Shaping a nanobody against a Demequina heme-binding protein

The target is a heme-binding protein from Demequina, possibly a single domain of it: MSAAPAEPQPAVDRRTQLELQDAELTLARFDLDDAWWLGSWIVAHSREHSYRVAVDIRRVNQVLFHAALPGATPDNEHWIAQKSATCLRMERASSLVSLQFEAMGLDPLRGWLPEGALAAGGSVPIKVTGAGTVAAVTVSGLSSDDDHDVAVAALEALREHQG

The starting binder is a nanobody, numbered sequentially along its chain: EVQLVESGGGLVQPGGSLRLSCTASGMIDDIRNMGWYRQAPGNQRELAATISFAGARAYADSVKGRFTISRDKNTVYLQMNSLKPEDTAVYYCHLELRITRDDSDYYWGQGTQVTVSS

Co-folded model of the target and the binder:
Amino acid sequence: MSAAPAEPQPAVDRRTQLELQDAELTLARFDLDDAWWLGSWIVAHSREHSYRVAVDIRRVNQVLFHAALPGATPDNEHWIAQKSATCLRMERASSLVSLQFEAMGLDPLRGWLPEGALAAGGSVPIKVTGAGTVAAVTVSGLSSDDDHDVAVAALEALREHQG
Amino acid sequence: EVQLVESGGGLVQPGGSLRLSCTASGMIDDIRNMGWYRQAPGNQRELAATISFAGARAYADSVKGRFTISRDKNTVYLQMNSLKPEDTAVYYCHLELRITRDDSDYYWGQGTQVTVSS
């Protein structure tokens, strides 16, 4: 059977996909060993695919993991700071916050959030059952959607690892 | 030319299982997403499950815990367990190919019928 290119839409409803991921993606725990495991997974995955990214896992006042892979630049550090600030402040994936601004007719990159937080995709809340959002994992260097998907895939892998 | 070949549909009793597969062939350069959408008679086509290039998964609430999506290179699978009459629908394979950093092309399979009936 043959599949020709369809109309440009209907594409996957990205907002629905992100909301479903957010509702289900919760860990049993998240300690410093888990942070090392999670960051290491993303580094290994990114190296395997030659991604030019920086990776960050942090609490509000504590960096738990940070790596700049070959090809990453200081610009990636800028975006990590802004994306993770959005994620930690809103306790939602920065991709979802970005889509909320777009739905309101606002430019997500126009500094609507205080303290330099920008709503660009790629930072995902690390949520623990009974504790809520305890940290953020952030990827910078791919498209906003791909940065987000790498972070989510890593969290899913950690959850499976925790059993 | 991109081709999607689906298989695994059929008639099953409530509580049964089916495994759908879909293989993408042709000019398959850079898969961003693959998955399954379903359309019951009189309804809009809706997401059932997707898996991204990195392995991130999304499931509709109505299938969580019962359906499992997986991918091996250009083939996506949907394991459907504990099937209910409400799962009766045509299931369409969906492929998103990355064209540029921010643009994709989208492809649909022809659909495979799943019927859950006593």
């Amino acid at each position: 059977m043959s599949a020709a290119p369809a109309e440009p839409q209907p594409a996957v409803d990205r907002r629905t996909q992100l909301e479903l991921q957010d509702a289900e993606l919760t860990l049993a725990r998240f300690d410093l060993d888990d942070a090392w495991w999670l960051g290491s997974w993303i580094v290994a995955h990114s190296r395997e695919h030659s991604y030019r990214v920086a990776v960050d896992i942090r609490r509000v006042n504590q960096v738990l993991f940070h790596a700049a892979l070959p090809g990453a630049t200081p610009d990636n550090e800028h975006w990590i700071a802004q994306k993770s600030a959005t994620c930690l402040r809103m306790e939602r994936a920065s991709s979802l916050v970005s889509l909320q601004f777009e739905a309101m007719g606002l430019d997500p990159l126009r500094g609507w959030l205080p303290e330099g937080a920008l709503a660009a995709g790629g930072s995902v809340p690390i949520k623990v059952t009974g504790a809520g959002t305890v940290a953020a994992v952030t990827v910078s260097g791919l498209s906003s959607d791909d940065d987000h998907d790498v972070a989510v895939a890593a969290l899913e892998a950690l959850r499976e690892h925790q059993g | 030319e991109v081709q999607l070949v689906e298989s695994g549909g059929g008639l099953v009793q409530p509580g049964g299982s089916l495994r759908l597969s879909c293989t993408a062939s042709g000019m398959i350069d850079d898969i961003r997403n693959m998955g399954w959408y379903r359309q019951a008679p009189g309804n809009q086509r809706e997401l059932a499950a997707t898996i991204s290039f990195a392995g991130a998964r999304a499931y509709a609430d109505s299938v969580k815990g019962r359906f499992t999506i997986s991918r091996d290179k250009n083939t996506v699978y949907l394991q459907m367990n504990s099937l209910k009459p409400e799962d009766t629908a045509v299931y369409y394979c969906h492929l998103e190919l990355r064209i540029t950093r921010d643009d994709s092309d989208y492809y649909w399979g022809q659909g495979t019928q799943v019927t859950v009936s006593s």

The structures and binding effects that follow, however believable, are computed and have not been measured.

The first variant is R57S, in the binder's CDR2. Arg57 holds Glu156, on a target helix, through a salt bridge and a backbone hydrogen bond. The variant is predicted to bind more weakly than the start and is set aside. Serine keeps the backbone bond but has no charge, so the lost salt bridge is the likely cost.

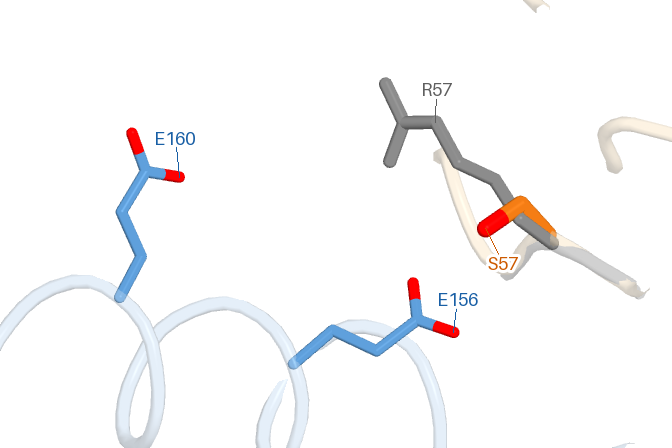
R57S beside target Glu156 and Glu160, with the old side chain gray, the new one orange and target residues blue. In every panel, a dashed line is a polar contact in that particular model; the discussion ignores those that don't recur across predictions.

R57K replaces the same arginine, the partner of target Glu156, with lysine. This swap is predicted to improve binding, and it gives the best design so far. Lysine keeps both links to Glu156, and binder Gln3 picks up a contact with target Met1. A positive charge seems to suit this site, though the contacts do not make clear why lysine beats arginine.

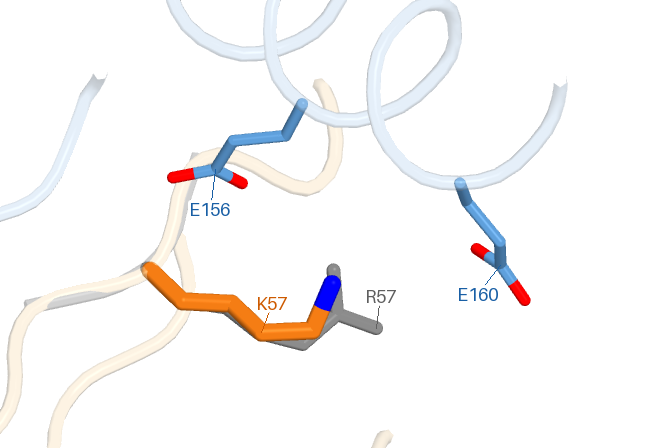
R57K with target Glu156 and Glu160.

D29F/N33S/S52L changes two CDR1 residues and one in CDR2. Asp29 has no lasting contact with the target, Asn33 grazes target Gln17, and Ser52 rests against target Asp149. The variant is predicted to bind far more weakly than the best design so far and is dropped. No reliable binding arrangement emerges, and this variant alone cannot tell us which swap is responsible.

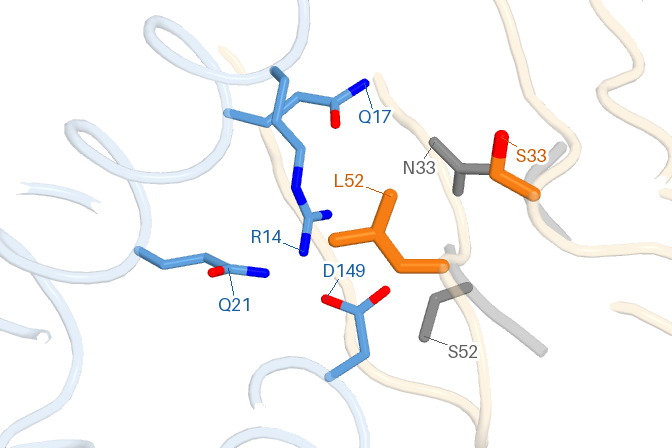
S52L and N33S among target Arg14, Gln17, Gln21 and Asp149.

In CDR3, R101L replaces an arginine that hydrogen-bonds to the backbone of target Leu142 and lies against Ser143. The swap is predicted to destabilize the complex, so Arg101 stays. Leucine touches both of these loop residues, but its side chain cannot donate a hydrogen bond. Nonpolar contact apparently does not make up for the polar link.

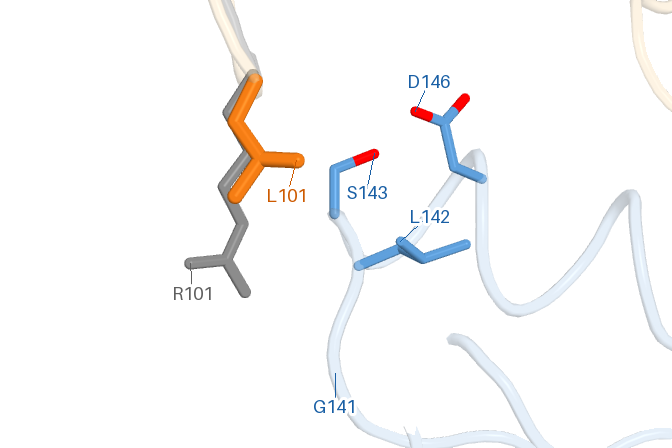
R101L with target Gly141, Leu142, Ser143 and Asp146.

S52K puts a long, positive side chain where the binder's small serine meets target Asp149. It is predicted to impair binding severely and is not kept. The model cannot place this variant on the target with confidence. Lysine might look like a natural partner for an aspartate, but a salt bridge needs room, and this spot probably has too little.

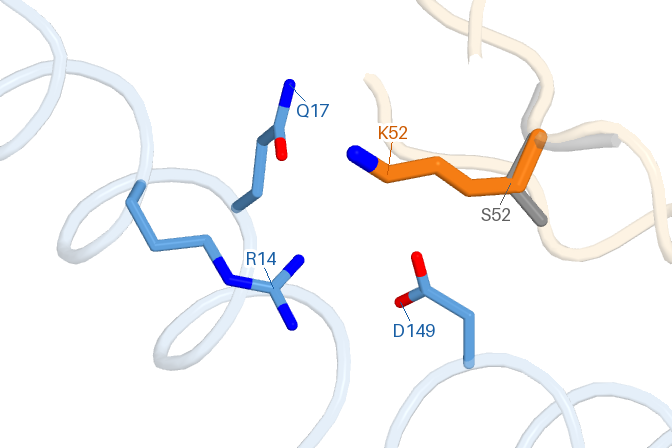
S52K near target Arg14, Gln17 and Asp149.

Y107L removes a CDR3 ring that lies along Ala3, Ala4 and Pro5 at the target's N-terminus. Predicted binding is essentially unchanged, and the best design so far keeps its tyrosine. Leucine makes no persistent contact, and binder Gln3 leaves target Met1. Chain ends are often mobile, which may be why these contacts can go at so little cost.

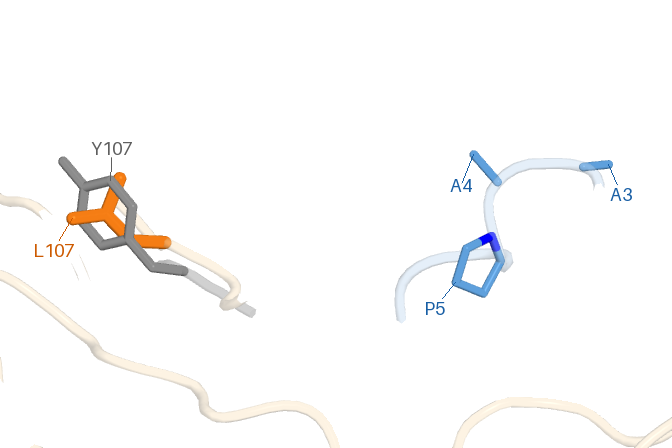
Y107L beside target Ala3, Ala4 and Pro5.

R101I offers a branched hydrophobic residue in place of the arginine that bonds to target Leu142 and touches Ser143. The variant is predicted to bind more weakly and is left behind. Isoleucine sits against both residues without the hydrogen bond, while binder Gln3 gains a contact with target Ser2. Leucine and isoleucine thus point to the same inference, that this loop favors a donor able to reach its backbone.

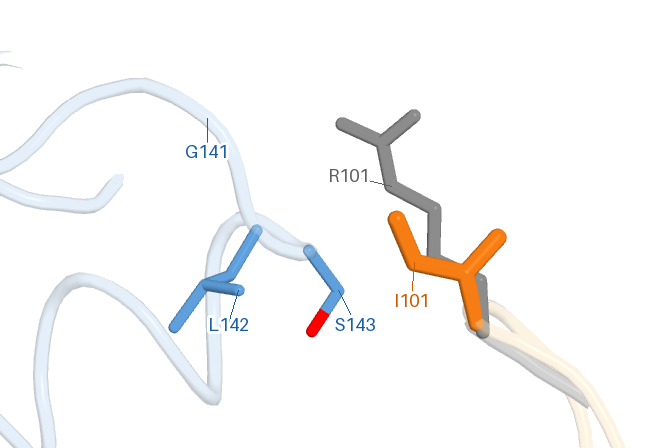
R101I with target Gly141, Leu142 and Ser143.

Y59G strips the side chain from a CDR2 tyrosine that only brushes target Leu20 and Glu24. The swap is predicted to destabilize the complex and is not adopted. Glycine still skims Leu20, but binder Asp61 now lies close to target Glu24. Repulsion between these acids may contribute, as may a looser backbone, so even a lightly touching residue can matter.

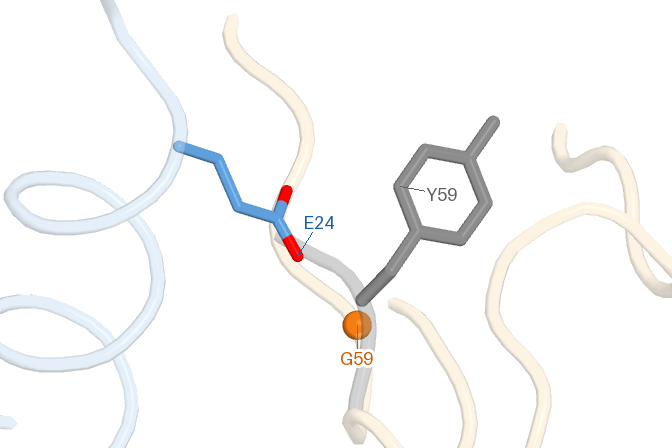
Y59G near target Glu24.

S52L is next made by itself, replacing the serine that lies against target Asp149. The complex is predicted to be greatly destabilized, and Ser52 is retained. No dependable placement of the binder is found, so this swap would be enough to account for the result of D29F/N33S/S52L. Since hydrophobic leucine and charged lysine fare alike, their shared bulk is the likely problem.

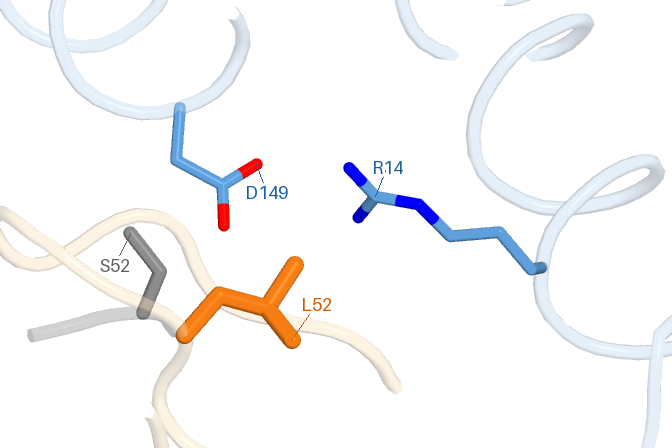
S52L with target Arg14 and Asp149.

R32N/F53R/Y106I reaches into all three CDRs. Arg32 forms a salt bridge with target Asp146, and Phe53 lies against target Tyr51, Asp146 and Val150. Tyr106 touches target Pro8 and makes a backbone-to-backbone hydrogen bond with Ala6. The variant is predicted to bind much more weakly and is discarded. Its position on the target is uncertain. Losing the salt bridge could matter, but the three effects cannot be separated.

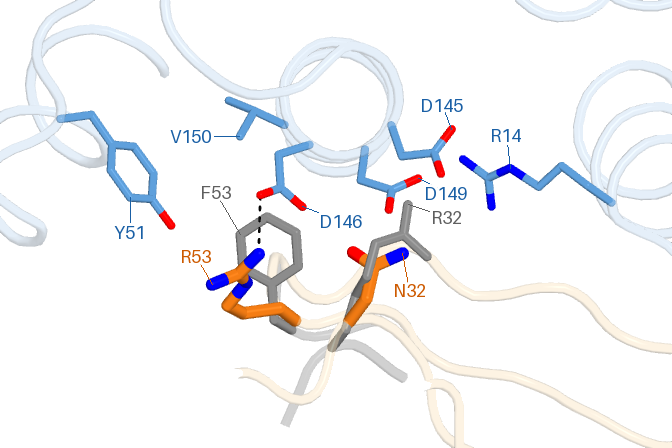
F53R and R32N among target Arg14, Tyr51, Asp145, Asp146, Asp149 and Val150.

Y106M changes just the tyrosine that meets target Ala6 and Pro8. It is predicted to impair binding and is not carried forward. Methionine only grazes target Val12, and the Ala6 bond is gone. Binder Gln110 gains a contact with target Ser2 as Gln3 loses Met1. Any residue here could in principle make the backbone bond, so tyrosine probably helps by holding the two chains in position.

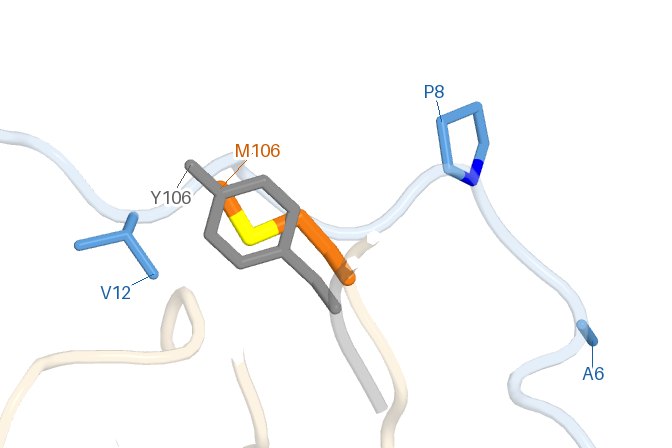
Y106M with target Ala6, Pro8 and Val12.

Y106W puts a larger ring at the same site beside target Ala6 and Pro8. This variant is predicted to bind more weakly, so Tyr106 remains. Tryptophan settles against target Gln9 and gives up both original contacts. Taken with methionine, this suggests that tyrosine's particular shape matters more than being hydrophobic or aromatic.

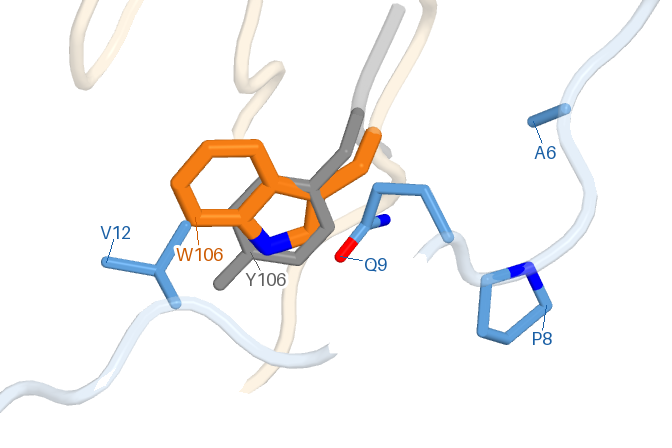
Y106W with target Ala6, Pro8, Gln9 and Val12.

A56L/K57R/Y59I is confined to CDR2. Ala56 nestles against target Asp149, Val152 and Ala153, Lys57 pairs with Glu156, and Tyr59 lightly touches Leu20 and Glu24. The combination is predicted to impair binding sharply and is dropped. It yields no trustworthy model of the complex. Arginine at 57 was compatible with the starting interface, so the other swaps are more suspect. Leucine may crowd the helix that alanine fits against, though no variant tests it alone.

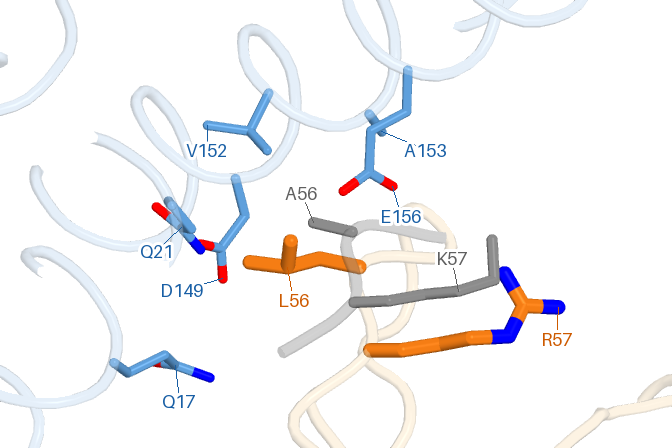
A56L and K57R among target Gln17, Gln21, Asp149, Val152, Ala153 and Glu156.

R32W/N33D/Y107Q replaces the binder's salt-bridge partner for target Asp146, the asparagine that skims target Gln17, and the tyrosine along target Ala3 to Pro5. The variant is predicted to bind far more weakly and is not kept. No convincing docking is found. Removing a positive charge and adding a negative one near an acidic helix is a plausible cause, but no single swap can be blamed.

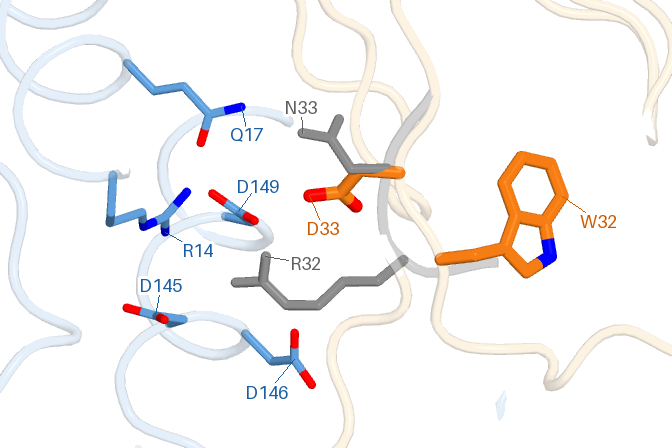
R32W and N33D, laid onto the earlier design's pose, with target Arg14, Gln17, Asp145, Asp146 and Asp149.

N33G removes the CDR1 side chain that makes a glancing contact with target Gln17. The swap is predicted to stabilize the complex and joins R57K in the best design so far. Glycine has no steady contact of its own. Binder Tyr106 gains target Pro10, while Gln3 loses target Met1 and Tyr107 loses target Ala3. The benefit is probably indirect, with the extra room or flexibility perhaps letting neighboring Arg32 settle against the target's acids.

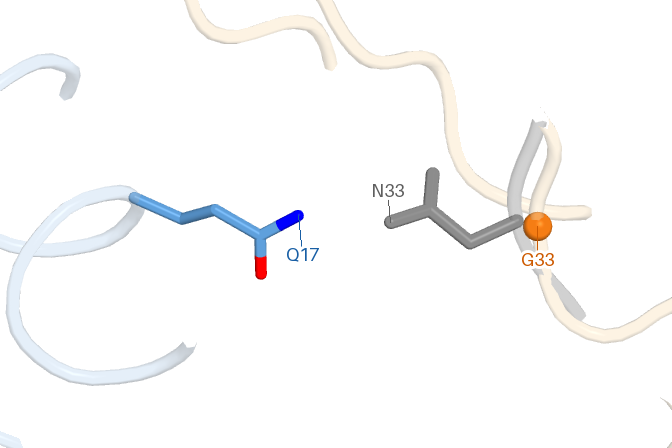
N33G near target Gln17.

F53N trades the CDR2 ring lying against target Tyr51, Asp146 and Val150 for a small polar group. Binding is predicted to stay about the same, and Phe53 is kept. Asparagine scarcely reaches Tyr51, while binder Ala54 gains a contact with target Asp149. That contact may compensate, or the ring may contribute less than its broad footprint suggests.

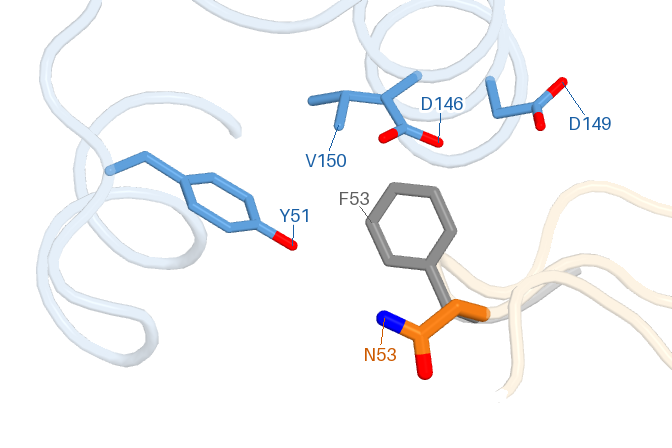
F53N with target Tyr51, Asp146, Asp149 and Val150.

R32T/T50I/Y59R is made on the design carrying Gly33. Here Arg32 forms salt bridges with target Asp146 and Asp149 and hydrogen-bonds to the backbone of Asp145, despite sitting near the like charge of Arg14. Thr50 hydrogen-bonds to target Gln17, and Tyr59 just reaches Leu20. The variant is predicted to destabilize the complex greatly and is set aside. The binder has no well-defined placement. Neither threonine at 32 nor isoleucine at 50 is likely to reproduce the old polar links, though their separate costs are unknown.

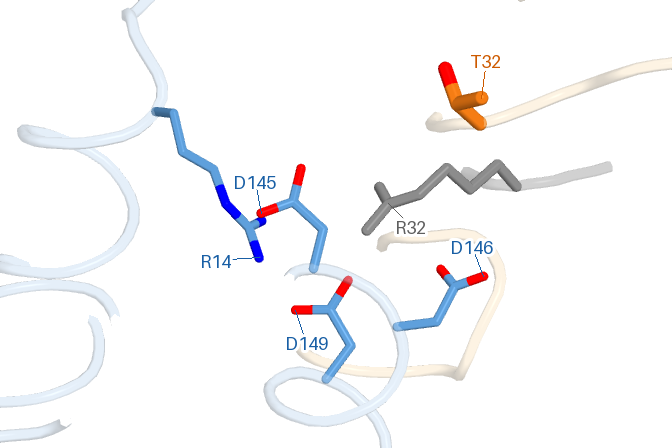
R32T with target Arg14, Asp145, Asp146 and Asp149.

S52A/G55D/T100A combines two CDR2 swaps with one in CDR3. Ser52 lies against target Asp149, Gly55 skims target Ala153 and Glu156, and Thr100 has no consistent contact. The variant is predicted to bind more tightly and becomes the best design so far. The binder shifts on the target, leaving Ala52 only just touching Asp149, Asp55 grazing Glu156, and Ala100 still without a partner. Binder Leu47 gains target Thr16 and Phe53 gains Asp149, while Thr50 loses its bond to Gln17 and Ala56 leaves Ala153. The new seating may explain the gain, and alanine fits the idea that position 52 must be small, but the credit belongs to the set.

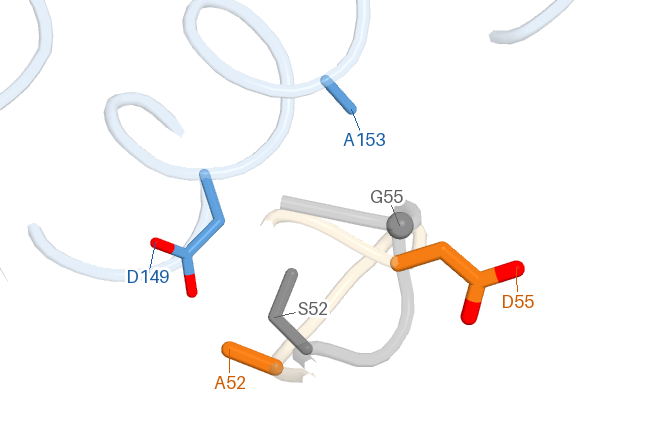
S52A and G55D near target Asp149 and Ala153.

The best design overall carries N33G/S52A/G55D/R57K/T100A. It is predicted to bind far more tightly than the start, with a confidently modelled interface.

Its sequence is: EVQLVESGGGLVQPGGSLRLSCTASGMIDDIRGMGWYRQAPGNQRELAATIAFADAKAYADSVKGRFTISRDKNTVYLQMNSLKPEDTAVYYCHLELRIARDDSDYYWGQGTQVTVSS

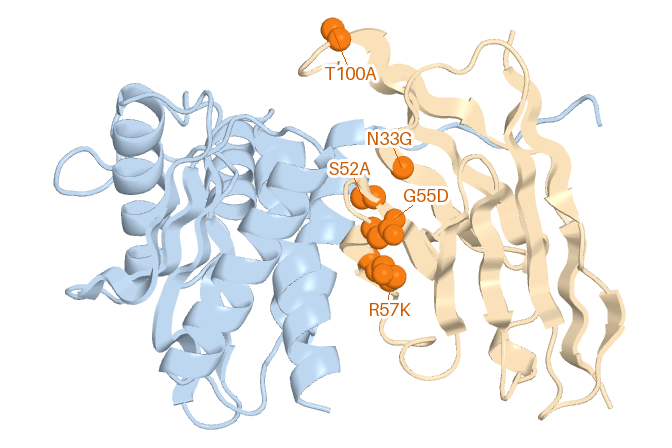
The whole final complex, with the target pale blue, the binder pale orange, and side chains that differ from the start as orange spheres.

For this target, the predictions favor positive side chains facing the acidic helix from Asp145 to Glu156. Binder Arg32 pairs with Asp146 and Asp149, Arg98 with Asp146, and Lys57 with Glu156. The direct evidence is at position 57, since Arg32 is changed only in combinations and Arg98 is untested. Binder Arg101 adds a hydrogen bond to the backbone of the target loop at Leu142.

Around these charges, the predictions favor small binder residues: glycine at 33, alanine or serine at 52, and probably alanine at 56. Tyrosine is preferred at 59 and at 106, where it ends up against target Pro10. Binder Tyr37, Leu47 and Ala58 cover target Asp13, Thr16 and Gln17, although their roles are untested, while the rings at 53 and 107 appear replaceable. The predictions argue against bulk at 52 even when its charge looks complementary, against exchanging the polar links at 57 and 101 for side chains that cannot make them, and against relying on contacts with the target's first few residues.